A site that mixes charged and hydrophobic side chains poses two chemical problems at once: a binder must cover the nonpolar surface, and it must find partners for the polar groups it takes away from water. One such site lies on RNA polymerase subunit sigma-24 from Xanthomonadaceae, where a largely helical surface carries arginines, acidic residues, leucines and a histidine. The binder in this case was a 112-residue nanobody. All structures and effects described here were computed, and none was confirmed by experiment.

The target sequence, possibly a single domain of the protein, was: MAAPDPTGGFATTRWSLVIDAAGHDAPTARASLLTLCLRYWYPVYAYLRRSGHAPGLAHELARAFFDSVVSEGLARQAMQRQGRFRLFLLSELHRFLSSDAARATPDAGIDAPALEQLEQRHQQDLQPPGSPEDILRRGFALEVLGAAHQRLRTEAIEAGHLAMFEALARFLASEPRPGDYDAVASRLGLRPMFVSLAVRRLRQRYRELVDEELGQTLASAEDMAAERAALMQSLGELPP

The starting nanobody was: EVQLVESGGGLVQAGGSLRLSCVASGITLGGGSTAWYRQPPGNERDWVATIFESYTTYADSVKGRFTVSRDNAKNTLYLQMNSLEPEDTATYYCWDDFAGIWGQGTLVTVSS

This is the structural model for those sequences.
């Protein structure tokens, strides 16, 4: 691989570390792959549910699938050379579901508390009919947004601004109604203009963190615009 | 410039067949999933069929009647529609997940 161009280069990402390992089991590449797999477990479960598998079987298939990705994913990525982790997972899901191991996976009907939580989330995410690929893409988008939100909250805590963050956080996802900023301003002892400016800065930082989290699933900046567009389409509207 | 252009729509009698085409330019199809959707008059856009690599999936309403395929040499996605019913009347759209883009649509009208 050519050395990165500092003016147009893309920062090292979790996915770029996996790709740069070229199939070798480097500790940083394995850790990066594990982090991605754990972060995006739910989208795969949702894919399997939409594909027609009952909750227990979908859970067992997801477990068996991720076991294979964690153990063999570095070598398989070297063969695929896929720059987008989501598309790598789709390709690996195809291969896994066609395998004898997938066909042998039992539907034990396991009843576990974690399965109930997955199902509650899946039921909340059930919206207009779409392909299994649409459901996985939506689940990916929701994981990115959630990770960015958590990081934003952590930044607020570290800056000593948790109370401000908690008062403004609802405006990350929704537009204010008339009087909302006035009410917050009155409660915080601020002018409404300062609340409006604070929300705008918070939204800007949130969008930056969303791009950073999404970028962790990508090998290069060339994929950012297309992956963002695909994930935003899954949410049904332009992002806030 | 990246774009998808659908064609092959038209008027057909119930029971007939049509083949839709979606020609890609500016990208090579196959880098991600590519799909057909349709929007019946006055209704929401519904998923029809997806192809990713050699794997295909279909909405229940079209399974057994529609076939999605890809010709890599022509960089073209196809939808073969057989046993058409009036309920299949819609504008059909091509979607490419890799590029994150839609085509402009082609109208299919199935008369009774």
């Amino acid at each position: 691989m050519a050395a990165p161009d500092p003016t147009g280069g893309f920062a090292t990402t979790r996915w770029s570390l996996v790709i740069d390992a070229a199939g070798h089991d480097a500790p940083t590449a394995r850790a990066s792959l594990l982090t991605l797999c754990l972060r995006y477990w739910y989208p795969v479960y949702a894919y399997l549910r939409r594909s027609g598998h009952a909750p227990g079987l979908a859970h067992e298939l997801a477990r068996a699938f991720f076991d294979s990705v964690v153990s063999e994913g570095l070598a398989r990525q070297a063969m695929q050379r896929q720059g987008r982790f989501r598309l790598f997972l789709l390709s690996e899901l195809h291969r896994f579901l066609s395998s004898d191991a997938a066909r042998a996976t039992p539907d034990a009907g396991i009843d576990a508390p974690a399965l109930e939580q997955l199902e509650q989330r899946h039921q909340q995410d059930l919206q207009p009919p779409g392909s299994p690929e649409d459901i996985l893409r939506r689940g990916f988008a929701l994981e990115v947004l959630g990770a960015a939100h958590q990081r934003l909250r952590t930044e607020a805590i570290e800056a000593g601004h948790l109370a401000m963050f908690e008062a403004l956080a609802r405006f990350l996802a929704s537009e204010p109604r008339p009087g909302d900023y006035d009410a917050v301003a009155s409660r915080l002892g601020l002018r409404p203009m300062f609340v409006s400016l604070a929300v705008r800065r918070l939204r800007q930082r949130y969008r930056e963190l969303v791009d950073e989290e999404l970028g962790q699933t990508l090998a290069s900046a060339e994929d950012m615009a297309a992956e963002r567009a695909a994930l935003m389409q899954s949410l049904g509207e332009l992002p806030p | 410039e990246v774009q998808l252009v659908e064609s092959g729509g038209g008027l057909v009698q119930a029971g007939g067949s049509l083949r839709l085409s979606c020609v890609a330019s500016g990208i090579t199809l196959g880098g991600g999933s590519t799909a057909w959707y349709r929007q019946p008059p006055g209704n929401e856009r519904d998923w029809v069929a997806t192809i990713f690599e050699s794997y295909t999936t279909y909405a229940d309403s079209v399974k057994g009647r529609f076939t999605v395929s890809r010709d890599n040499a022509k960089n073209t996605l196809y939808l073969q529609m057989n046993s058409l019913e009036p309920e299949d009347t819609a504008t059909y759209y091509c979607w490419d997940d890799f590029a994150g883009i839609w085509g402009q649509g082609t109208l299919v009208t199935v008369s009774s």

Residues are numbered sequentially along each chain, not by an antibody scheme. In the starting model, the binder's CDR2 lay along a target helix: F52 rested against L90, S91 and H94, E53 hydrogen-bonded to S91, and Y55 leaned on H94. From CDR3, D97 formed salt bridges with the target's R86 and R137, F98 lay against R84 and L87, and W95 met A230 and Q233. The binder's framework also took part, with Y37 hydrogen-bonding to D134, W47 covering G130 and S131, and W102 touching Q233. Each variant was built on, and compared with, the best design so far, called the incumbent.

The first variant, G32F+E53Y, decreased predicted affinity. In the binder's CDR1, G32 had only grazed the target's L87, while E53 had supplied the hydrogen bond to S91. The variant could not be placed reliably on the target, so its new contacts were unknown. Either ring might have crowded the helix, or the carboxylate might have been missed, and the pair could not distinguish these possibilities.

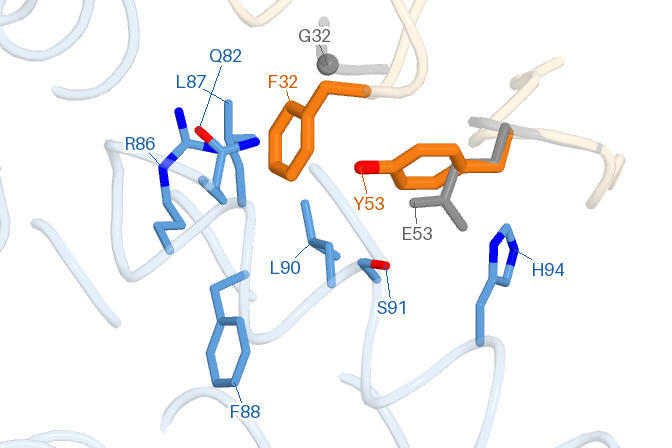
G32F+E53Y is laid onto the earlier pose near target residues L87, L90 and S91, with old side chains in gray, new ones in orange and the target's residues in blue. Throughout, dashed lines are the polar contacts of just the one model drawn; only those that persist from model to model count as bonds in the text.

With F52I+Y55F, the modelled interaction got weaker. Isoleucine replaced the flat ring that had spanned the target's L90, S91 and H94 with a branched chain, and phenylalanine removed the hydroxyl from the ring beside H94. Both mutations looked conservative, yet together they left the binding geometry uncertain.

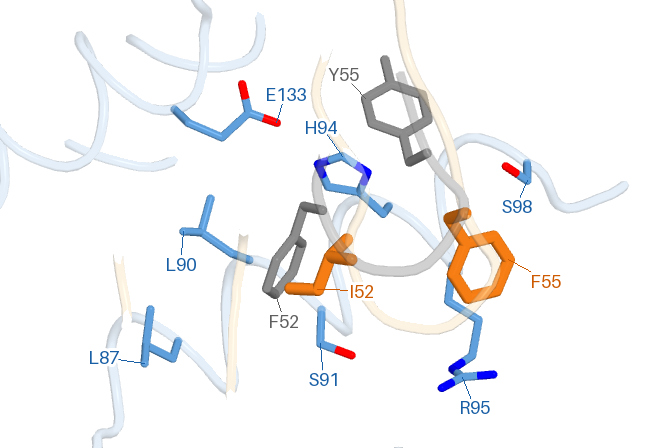
F52I+Y55F is shown with target residues L90, S91 and H94.

F52S+Y55P also lowered predicted affinity. This pair removed both aromatic rings that had faced the target's H94, and no dependable complex emerged. Serine offers little nonpolar surface and proline restricts the backbone, so either could have undermined the CDR2 contact.

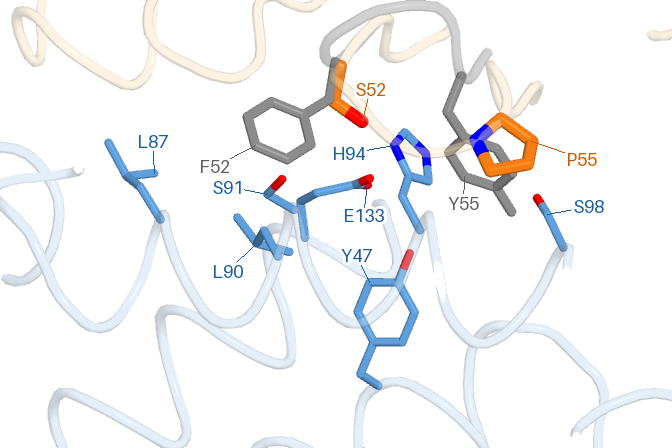
F52S+Y55P is overlaid on the earlier pose beside target residues L90, S91 and H94.

D97Y caused a large decrease in predicted affinity. The aspartate had paired with the target's R86 and R137, and its backbone had hydrogen-bonded to R84. The tyrosine variant had no well-defined placement. A bulky neutral ring was probably a poor substitute for a carboxylate among these arginines.

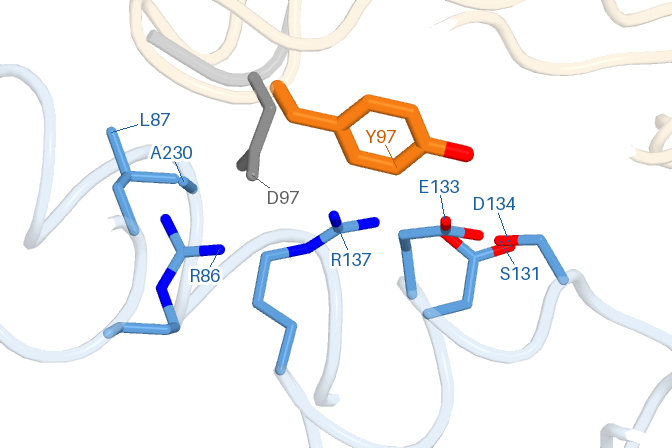
D97Y is superimposed on the earlier pose, with target residues R86, D134 and R137 nearby.

T50N+D97E increased predicted affinity and became the incumbent. In CDR2, T50 had merely brushed the target's S131 and E133, whereas the asparagine hydrogen-bonded to E133. E97 kept the negative charge on a side chain one carbon longer, and now formed salt bridges with R84 and R86. It gave up the R137 pairing and the backbone bond to R84, and came close to the like charge of the target's E227. Nearby, the binder's W95 gained contact with R137 and F98 lost contact with L87. The new polar pairings plausibly outweighed the costs, although neither mutation could be credited alone.

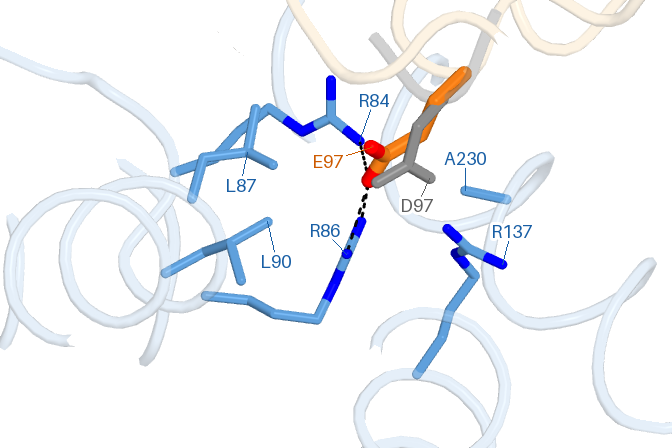
The D97E mutation is shown among target residues R84, R86 and R137.

On this new background, G31V+E53D made the modelled interaction much weaker. The binder's G31 had been in marginal contact with the target's L87, and E53 had still been bonded to S91. The resulting complex was too uncertain to interpret. Aspartate may have been too short to reach the serine, or valine may have strained a loop that relied on glycine's flexibility.

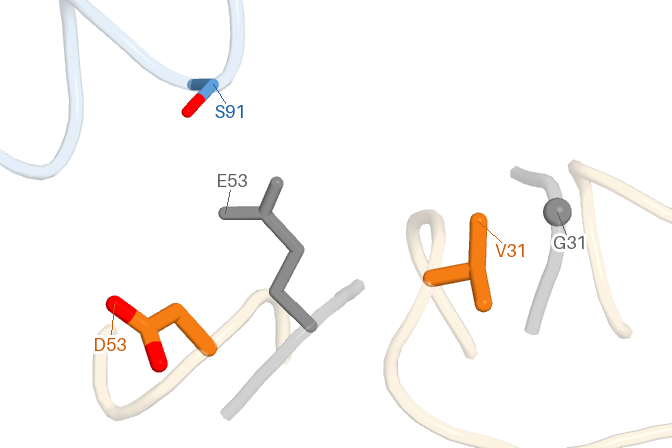
G31V+E53D is shown with the target's S91.

Predicted affinity fell sharply with F52H. The phenylalanine had covered the target's L90, S91 and H94, and with histidine the model found no convincing way to dock the binder. Histidine is also aromatic, but it is smaller and more polar, which suggested that a ring alone was not enough next to L90.

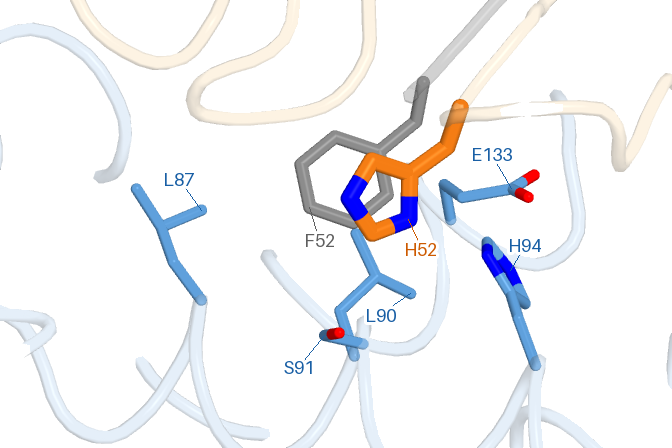
F52H is shown facing target residues L90, S91 and H94.

G100M greatly weakened the modelled interaction. This CDR3 glycine had made only a glancing contact with the target's A229, and the variant's position on the target was unresolved. So slight a contact did not explain the loss. Lack of room, or a need for glycine in the loop backbone, were possible causes.

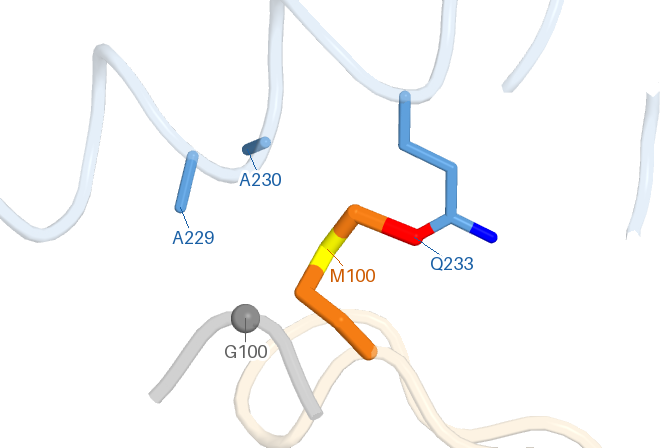
G100M is shown near target residues A229, A230 and Q233.

G32L brought a steep drop in predicted affinity. A leucine beside the target's L87 might have added hydrophobic contact where glycine had almost none, but no trustworthy arrangement was obtained. Together with the earlier variant containing G32F, this suggested that the position tolerated bulk poorly.

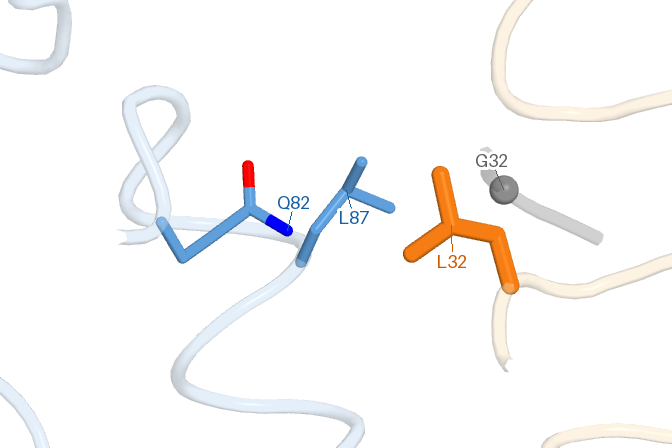
G32L is shown beside target residues Q82 and L87.

For N50H+W95M, the modelled interaction was far weaker. The pair replaced the amide that had bonded to the target's E133 and the indole that had lain against R137. Tryptophan offers arginine a broad, electron-rich face that methionine lacks, and histidine presents its donors differently from asparagine. With no reliable structure, the loss could not be assigned to either mutation.

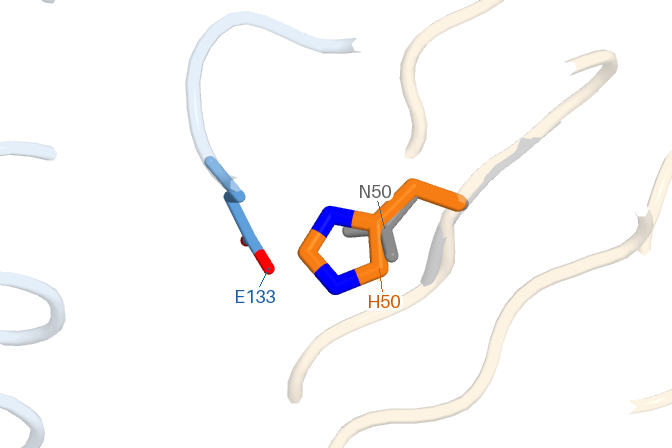
The N50H mutation is laid onto the earlier pose next to the target's E133.

E97L reduced predicted affinity by a wide margin. Leucine removed any repulsion from the target's E227, but it could not form the salt bridges to R84 and R86, and the binding mode became uncertain. Both neutral residues tried here had fared badly, pointing to negative charge as the requirement.

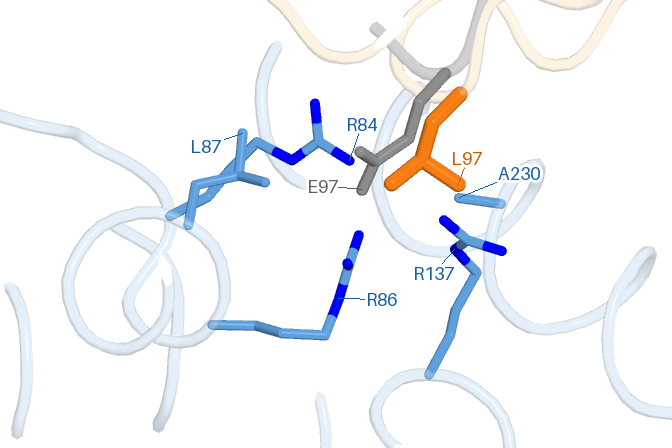
E97L is overlaid on the earlier pose among target residues R84, R86 and R137.

F52L left the modelled interaction much weaker. Leucine preserved the hydrophobic character of the side chain against the target's L90, S91 and H94, yet gave no credible complex. Taken with F52H, this implied that the patch favored a side chain that was both flat and nonpolar.

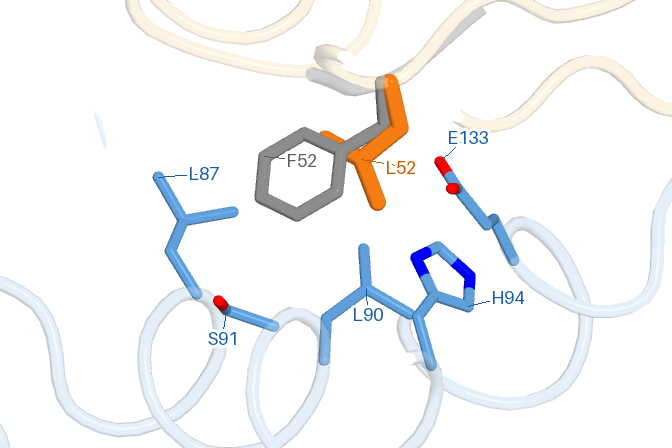
F52L is shown against target residues L90, S91 and H94.

F98E produced a large increase in predicted affinity and was carried forward in the new incumbent. The phenylalanine, having already lost its contact with the target's L87, had simply rested against R84. Glutamate formed a salt bridge with that arginine. A charged partner apparently suited R84 better than a ring that no longer reached its hydrophobic neighbor.

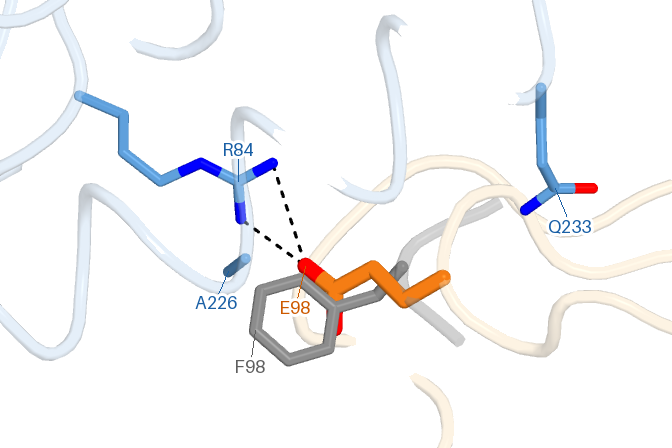
F98E is shown with target residues R84, A226 and Q233, with the old binder laid onto the new pose.

Y55R decreased predicted affinity. The arginine still lay against the target's H94, as tyrosine had, so the contacts alone did not account for the difference. A flexible, positively charged chain may have been a poorer partner for the histidine than a rigid ring.

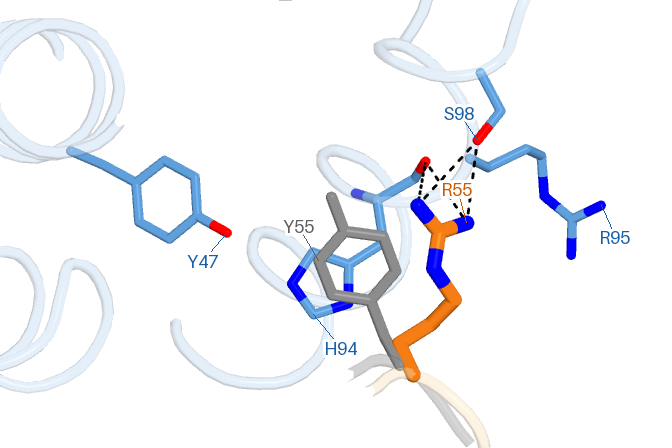
Y55R is shown near target residues H94, R95 and S98.

Y55H left predicted affinity essentially unchanged, and the incumbent stayed. Histidine kept the contact with the target's H94 and added a hydrogen bond to it, while the binder's E98 gained contact with A226. The smaller ring seemed to be an adequate substitute, but the extra contacts brought no net computed benefit.

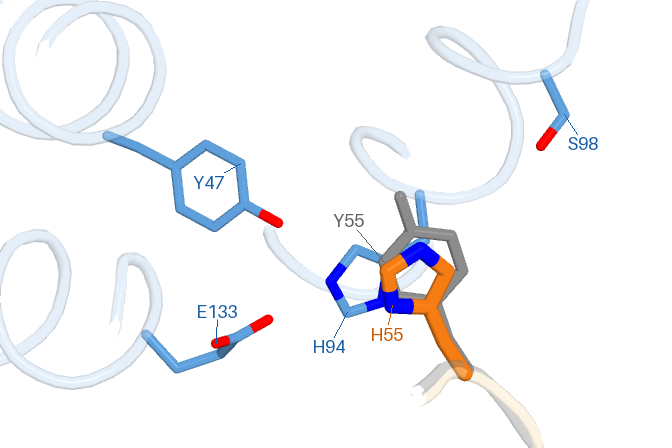
Y55H is shown near target residues Y47, H94 and S98.

The best design overall was T50N+D97E+F98E, with a confidently modelled interface and much higher predicted affinity than the start. In its model, the binder's E97 paired with R137 as well as R84 and R86, W95 hydrogen-bonded to Q233, and F52 also reached L87.

Its sequence was: EVQLVESGGGLVQAGGSLRLSCVASGITLGGGSTAWYRQPPGNERDWVANIFESYTTYADSVKGRFTVSRDNAKNTLYLQMNSLEPEDTATYYCWDEEAGIWGQGTLVTVSS

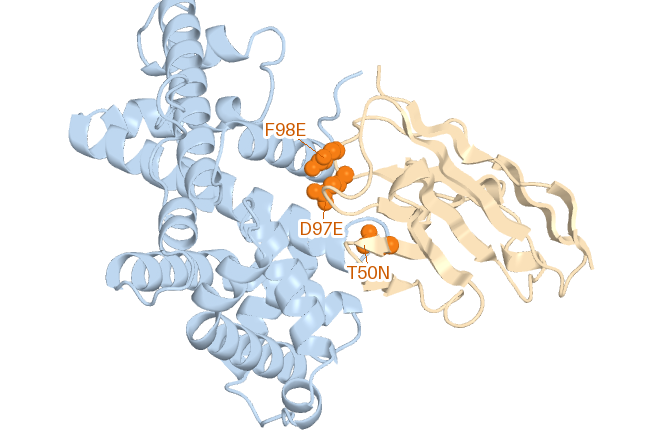
The whole final complex is shown with the target in pale blue, the binder in pale orange and the side chains that differ from the start as orange spheres.

For this target, the predictions favored acidic residues at binder positions 97 and 98, facing the cluster of R84, R86 and R137, and phenylalanine at 52, covering L87, L90, S91 and H94. At 55, either tyrosine or histidine served beside H94. The best model also used N50 to bond to E133, E53 to bond to S91 and W95 against R137, although these positions were only changed in pairs. The framework contacts of Y37 and W47 were retained but never tested. The predictions disfavored neutral residues at 97, leucine or histidine at 52, arginine at 55, and bulky replacements for the glycines at 32 and 100, with weaker evidence for the same caution at 31.